Nanobody substitutions against RaiA

The target is the ribosome-associated translation inhibitor RaiA from Gemmatimonadota.

Target sequence: MDVPPEIAFRGLEPTDALKSRILEGIDDLEEVHSRMVSCRVVVEDTTPGRTSGKVFRVRVDVGIPGNSLVVDWKPETDDDVVDADQAIRNAFSVARRRLRKAGEKTRAGL

Starting nanobody, numbered sequentially along the chain: QVQLVESGGGLVQVGGSLRLSCVVSGSVPILHKIGWYRQAPGKRREMVADIYLRGRTNYAGSVKGRFTISRDNAKKTSYLQMNNVKPEDTGVYYCRLIYFGDYWGQGTQVTVSS

Predicted starting complex, target first:
Amino acid sequence: MDVPPEIAFRGLEPTDALKSRILEGIDDLEEVHSRMVSCRVVVEDTTPGRTSGKVFRVRVDVGIPGNSLVVDWKPETDDDVVDADQAIRNAFSVARRRLRKAGEKTRAGL
Amino acid sequence: QVQLVESGGGLVQVGGSLRLSCVVSGSVPILHKIGWYRQAPGKRREMVADIYLRGRTNYAGSVKGRFTISRDNAKKTSYLQMNNVKPEDTGVYYCRLIYFGDYWGQGTQVTVSS
């Protein structure tokens, strides 16, 4: 895509390791669908009040011609809580799968 | 702070070769997607080539088969090898880093002469 992605961190430090993970994820999406027109990624610390563990939410918004794809990844249970790096990988795994399916549907239905 | 510095431009004869370099410095842990663009006097800036993190490349039709983009991640550097240059290759060549911001170098002049 010809525009830079928008990447935001809310409630956590944007470390070099997390930045690299997001950029790898975006590259994976572009490999699946060369017609992406926009990408927005938000990584947010949503840890409830006085808990000892961190809880992360990752949103990936992908623009494609005539449509958009939104992945809003968060743990389903307390046992599914992962660090920010794994949360990013999980969100992009879901996004990659959905983006590939959207591309196959477009080719098949047109 | 992220800086991109192009080098290797200059005068080259038609049919000759030139190698451009783009060195990226600052807080950039990896070079994600790097592109080379060019602008001739009185024309719009156009994409020449780009290279993805995993080495996948794209070329403008006008340079395909003559130009080769490459990257050295350890040196945070991209190269544009220009072979069999033509007068229409004359212009200012810019390096662009597109992910996690939009960063441009200052450009390096390439002049193809007969």

All structures and binding outcomes described here come from computation, not measurement.

Trial 1 makes the substitution Ile30Ser in CDR1 and gives a predicted loss. The isoleucine rests against Ser20, Leu23 and Glu24 on a helix of the target. Serine forms a hydrogen bond to Ser20 but gives up that packing, which suggests that a small polar group cannot replace the surface covered here. The starting design remains the parent sequence.

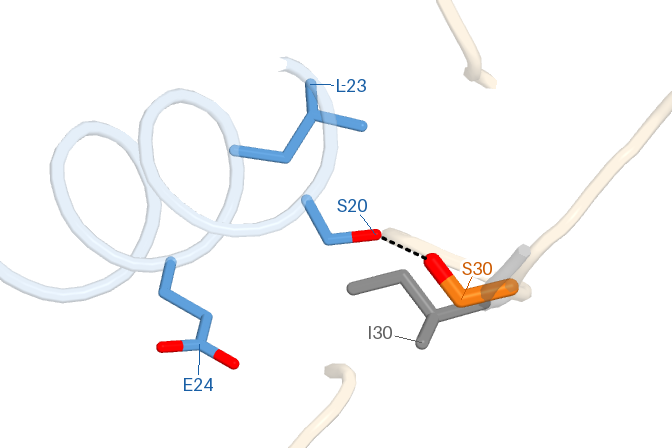
Ile30Ser beside target Ser20, Leu23 and Glu24, with the old side chain in gray, the new one in orange and the target's residues in blue. These views use one predicted model apiece and draw its polar contacts as dashes; the text follows the consensus of the predictions, so the two can differ.

In trial 2, Tyr52Arg in CDR2 is expected to help. The tyrosine simply lies against target Glu30. Arginine keeps that contact, hydrogen bonds to the Glu30 backbone and forms salt bridges with target Asp27 and Glu31. A long, positively charged side chain appears well matched to this acidic stretch of helix. Arg52 enters the parent sequence.

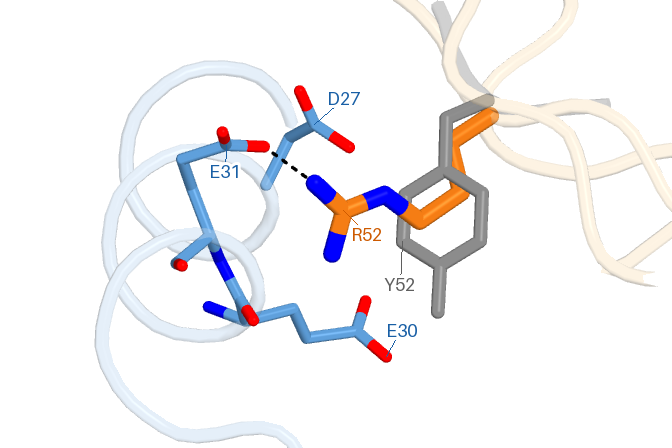
Tyr52Arg with target Asp27, Glu30 and Glu31.

Trial 3, His32Phe in CDR1, brings a predicted gain. Histidine touches target Leu23 and hydrogen bonds to its backbone. Phenylalanine cannot make that bond, but its ring contacts Pro5, Leu23, Ile26 and Asp27, spanning the target's N-terminal loop and the helix. Covering this largely nonpolar patch probably outweighs the lost hydrogen bond. Phe32 is carried forward with Arg52.

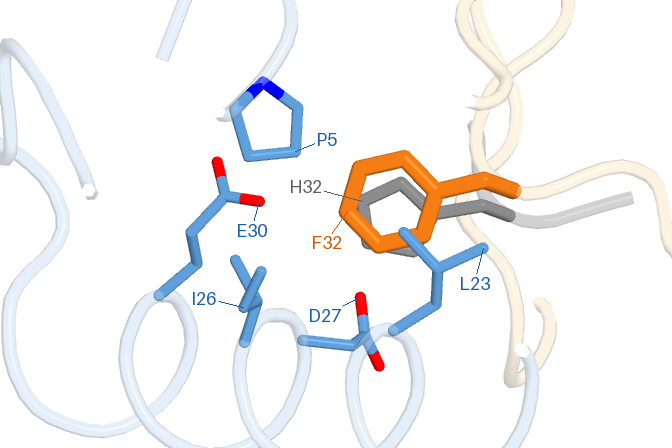
His32Phe among target Pro5, Leu23, Ile26, Asp27 and Glu30.

Trial 4 tests Arg56Glu in CDR2, and predicted binding is about unchanged. The arginine's salt bridge to target Glu31 disappears, and glutamate finds no lasting partner on the target. That bridge seems dispensable, perhaps because the binder's Arg52 also pairs with Glu31. The parent sequence keeps Arg56.

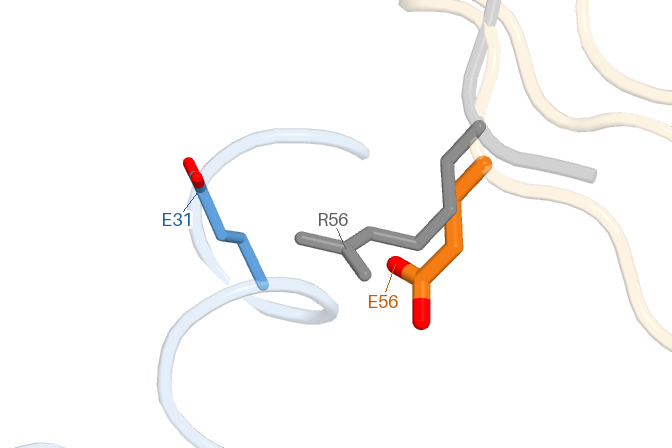
Arg56Glu near target Glu31.

Ile30Phe, the CDR1 substitution in trial 5, is expected to hurt. Both side chains lie against target Ser20 and Leu23, so the list of contacts does not explain the difference. The rigid ring may fit this spot less comfortably while reaching nothing new. Ile30 stays.

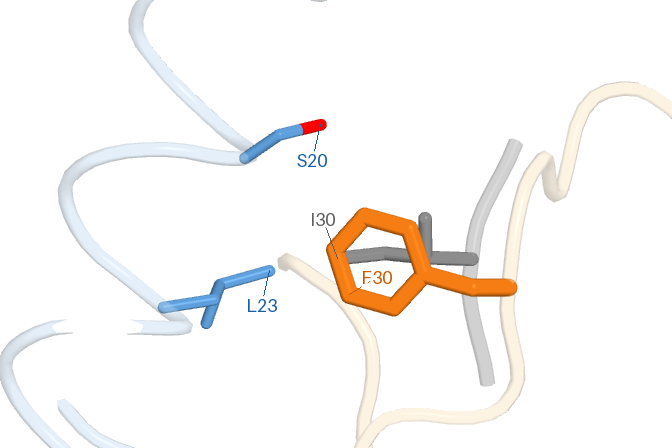
Ile30Phe against target Ser20 and Leu23.

Trial 6 introduces Ile98Glu in CDR3, with a predicted loss. Glutamate still touches target Pro4, as isoleucine does. Elsewhere, the binder's Arg52 gains a salt bridge to target Glu30, while its Arg96 loses a hydrogen bond to the backbone of target Asp2. A negative charge is plausibly a poor neighbor for a proline and a nearby aspartate, and may disturb the hold on the target's N-terminus. The parent sequence retains Ile98.

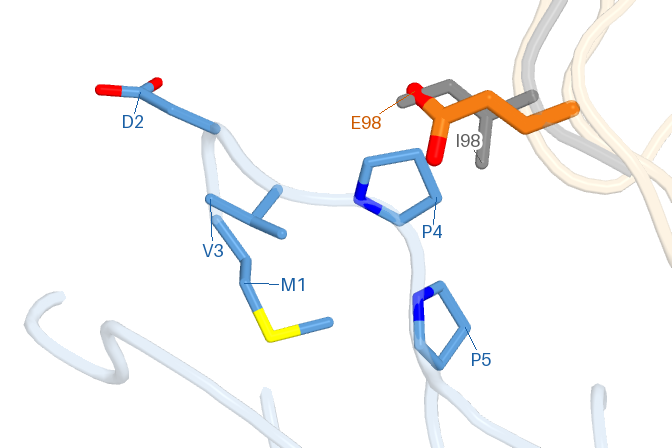
Ile98Glu alongside target residues Met1 to Pro5.

With Arg54Lys in CDR2, trial 7 shows no appreciable predicted change. Arginine forms salt bridges with target Asp27 and Asp28 and a hydrogen bond to the Glu24 backbone. Lysine keeps only the bridge to Asp28. A positive charge within reach of Asp28 may be enough here, with arginine's extra contacts adding little. Arg54 is retained.

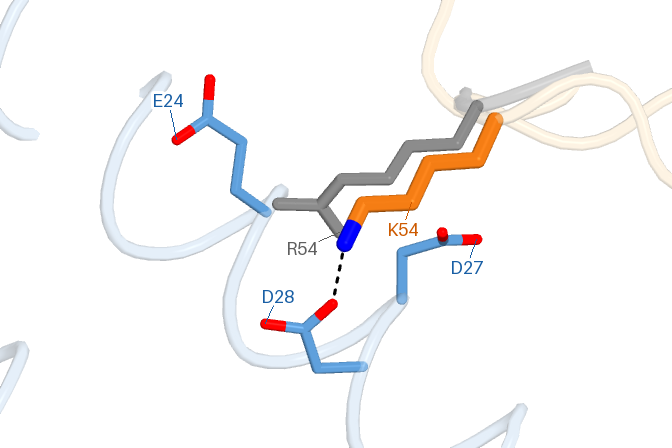
Arg54Lys with target Glu24, Asp27 and Asp28.

Trial 8 is Leu53Tyr, also in CDR2, and it is expected to hurt. Leucine sits against target Glu24 and Asp27. Tyrosine preserves both contacts and adds a hydrogen bond to Glu24, so the contacts alone do not account for the outcome. The larger ring may be awkward to accommodate, and an exposed hydrogen bond often earns little because it competes with water. Leu53 stays.

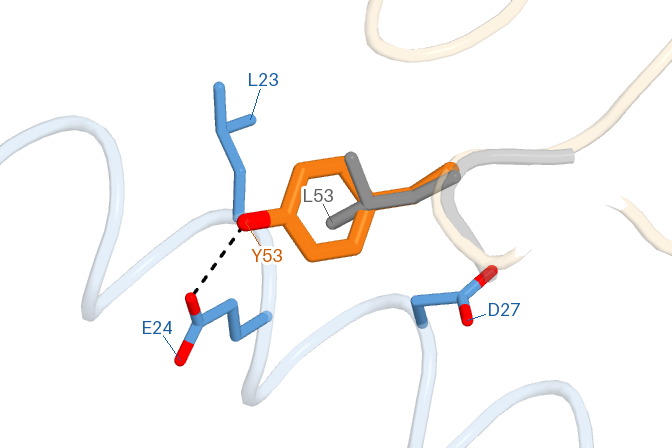
Leu53Tyr beside target Leu23, Glu24 and Asp27.

In trial 9, Ile30Tyr in CDR1 produces a predicted loss. Tyrosine meets the same target residues as isoleucine, Ser20 and Leu23, but the binder's neighboring Pro29 loses contact with target Asp16. Together with the phenylalanine result, this suggests that an aromatic ring is too bulky for the position and can shift the loop. The parent sequence is unchanged.

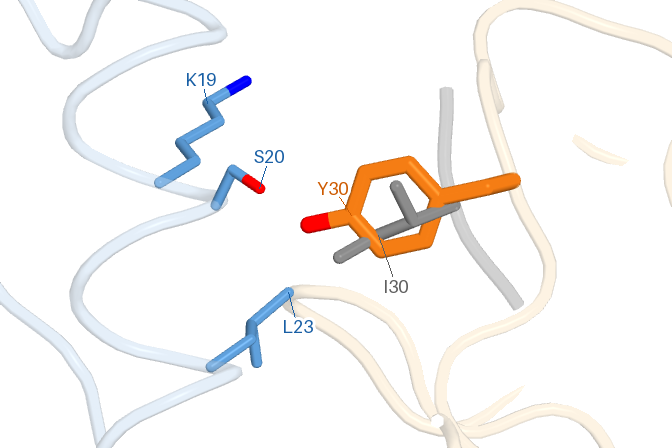
Ile30Tyr near target Lys19, Ser20 and Leu23.

Trial 10 makes Arg96Gly in CDR3, and the predicted loss is large. Arginine hydrogen bonds to the backbone of target Asp2. With glycine, the complex has no reliably modelled arrangement, so new contacts cannot be read. Arginine may anchor the target's N-terminus, and glycine may also loosen the base of CDR3, but this trial cannot separate those effects. Arg96 is kept.

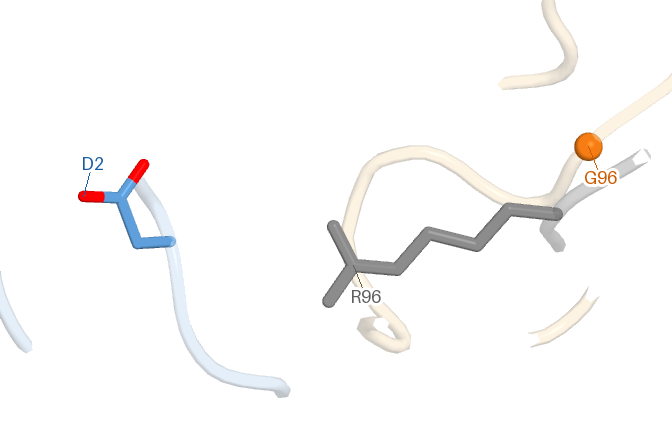
Arg96Gly near target Asp2.

Phe32Arg in CDR1, tested in trial 11, is expected to hurt greatly. The phenylalanine covers target Pro5, Leu23, Ile26 and Asp27, whereas the arginine variant cannot be placed on the target with confidence. Burying a charge against this mostly nonpolar patch is probably costly, even with acidic residues close by. Phe32 remains in the parent sequence.

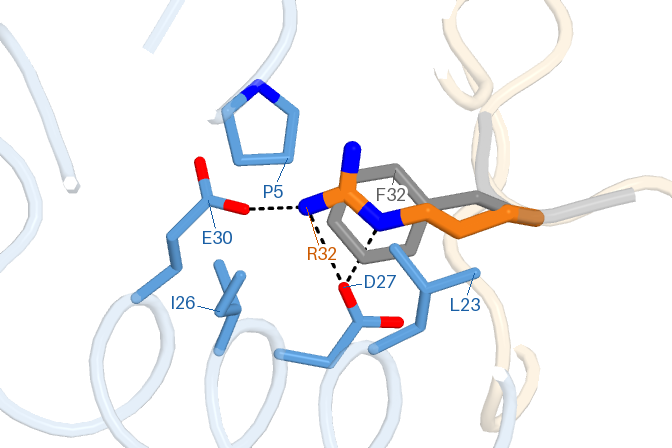
Phe32Arg with target Pro5, Leu23, Ile26, Asp27 and Glu30.

Trial 12 tests Phe100Leu in CDR3 and yields a predicted gain. Leucine keeps the ring's contacts with target Ile7, Lys19 and Leu23 but no longer reaches Phe9. The binder's Ile98 now touches target Asp2. Its Arg54 trades the salt bridge to target Asp27 and the bond to the Glu24 backbone for packing and a backbone hydrogen bond with Asp27. No single contact explains the gain, though the smaller side chain may let the surfaces settle together better. Leu100 joins Phe32 and Arg52 in the parent sequence.

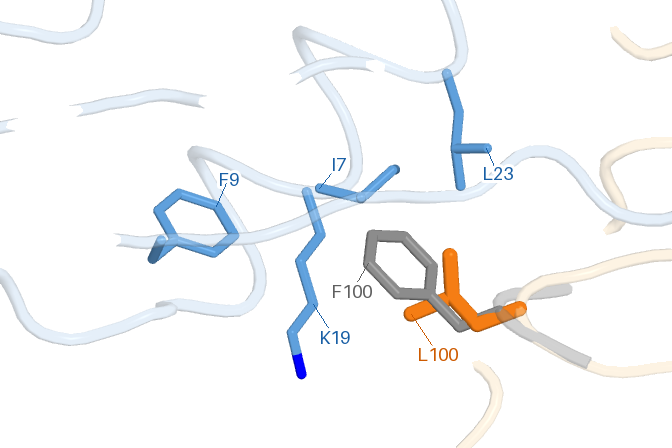
Phe100Leu among target Ile7, Phe9, Lys19 and Leu23.

For Ile30Val in CDR1, trial 13 predicts essentially no change. The shorter valine only grazes target Ser20 and Leu23, while the binder's Leu53 picks up contact with Leu23 and its Arg54 with Glu24. These neighbors may make up for the slightly smaller side chain. The parent sequence keeps Ile30.

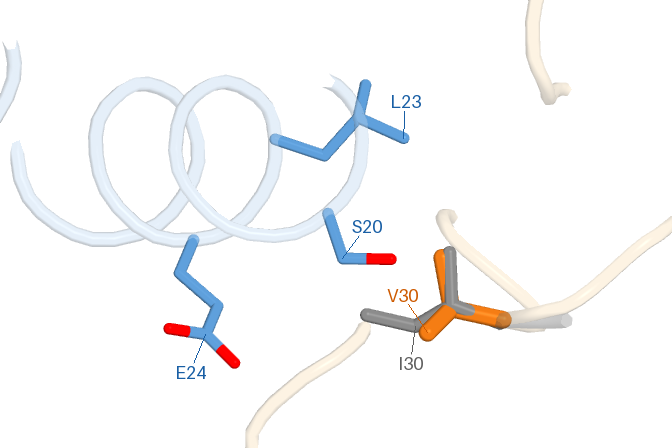
Ile30Val beside target Ser20, Leu23 and Glu24.

Trial 14, Ile30Glu in CDR1, is predicted to be roughly neutral. Glutamate preserves the packing against target Ser20 and Leu23 and adds a hydrogen bond to Ser20. The binder's Leu53 gains contact with target Leu23, while its Leu100 loses that contact and its Phe32 loses target Asp27. Across the variants at this position, moderate size seems to matter more than strict hydrophobicity. Ile30 again stays.

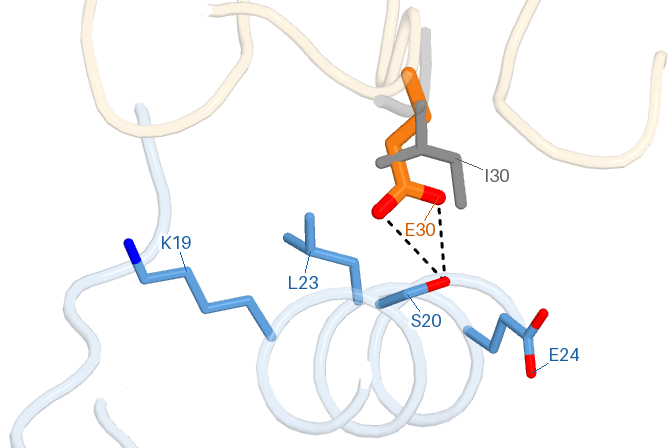
Ile30Glu with target Lys19, Ser20, Leu23 and Glu24.

A predicted loss follows Arg52Asn in CDR2 in trial 15. Arginine forms salt bridges with target Asp27 and Glu31 and rests on Glu30, whereas asparagine offers only a hydrogen bond to Asp27. The binder's Arg54 and Arg56 both gain salt bridges to Asp27, yet apparently cannot replace the reach and charge lost at position 52. Arg52 is retained.

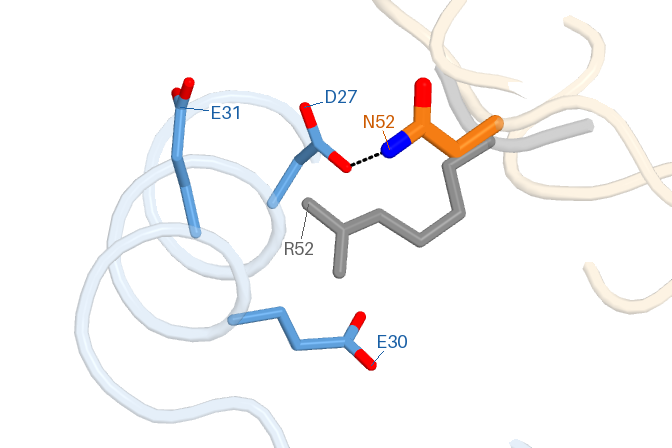
Arg52Asn facing target Asp27, Glu30 and Glu31.

Trial 16 places Arg52Ile in CDR2, which is expected to hurt. Isoleucine gives up arginine's contacts with target Glu30 and Glu31 and just brushes Asp27. The binder's Lys33 also loses its hydrogen bond to the target Met1 backbone, and its Arg96 loses a salt bridge to target Asp2. Like tyrosine and asparagine, isoleucine has no charge to offer this acidic patch, which is a likely reason all of them trail arginine. The parent sequence stands.

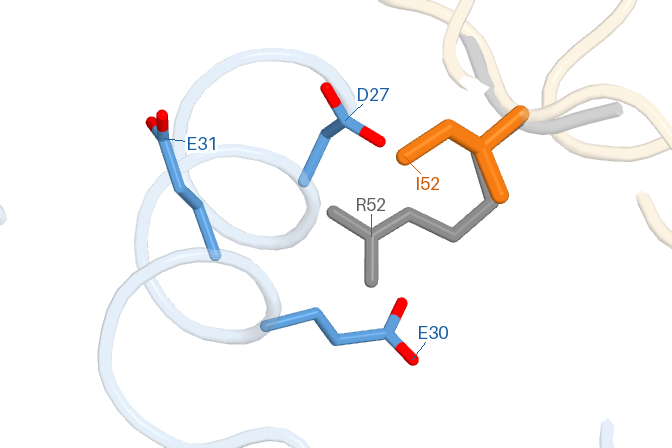
Arg52Ile facing target Asp27, Glu30 and Glu31.

In trial 17, Asp102Thr in CDR3 leaves predicted binding about the same. Aspartate lies against target Pro4, which threonine hardly reaches. The binder's Arg52 gains packing against target Asp27, and its Arg96 loses the hydrogen bond to the target Asp2 backbone. Neither the Pro4 contact from this position nor that hydrogen bond seems essential by itself. Asp102 stays.

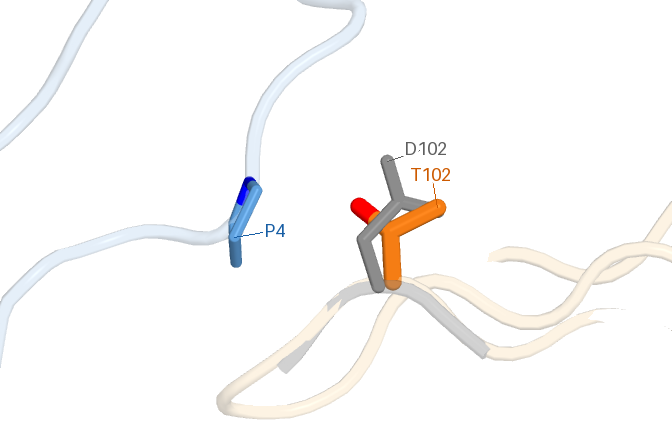
Asp102Thr next to target Pro4.

The best design overall is His32Phe + Tyr52Arg + Phe100Leu, with a large predicted gain over the start and a confidently modelled interface.

Final sequence: QVQLVESGGGLVQVGGSLRLSCVVSGSVPILFKIGWYRQAPGKRREMVADIRLRGRTNYAGSVKGRFTISRDNAKKTSYLQMNNVKPEDTGVYYCRLIYLGDYWGQGTQVTVSS

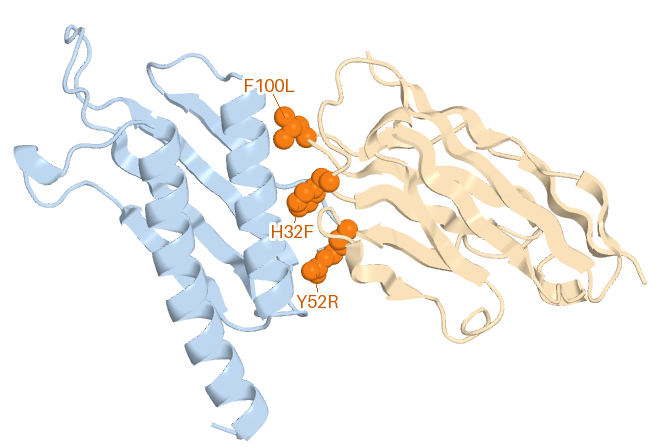
The whole final complex, with the target in pale blue, the binder in pale orange and the side chains that differ from the start as orange spheres.

For this target, the predictions favor a binder that covers the nonpolar surface around Leu23 and brings positive charge to the acidic helix beside it. On the nonpolar side, they favor phenylalanine at binder position 32, against target Pro5, Leu23 and Ile26, and leucine at 100, against target Ile7, Lys19 and Leu23. On the acidic side, they favor arginine at binder position 52, reaching target Asp27 and Glu31, with leucine at 53 and either arginine or lysine at 54. Along the target's N-terminus, the binder's Arg96 and Ile98 are worth keeping. Binder position 30 accepts a medium-sized side chain such as isoleucine, valine or glutamate, and positions 56 and 102 tolerate the substitutions tried.

Above all, the predictions argue against arginine at binder position 32 and glycine at 96. They also disfavor uncharged residues at 52, glutamate at 98, serine or aromatic rings at 30, and tyrosine at 53, where an added hydrogen bond still comes with a predicted loss.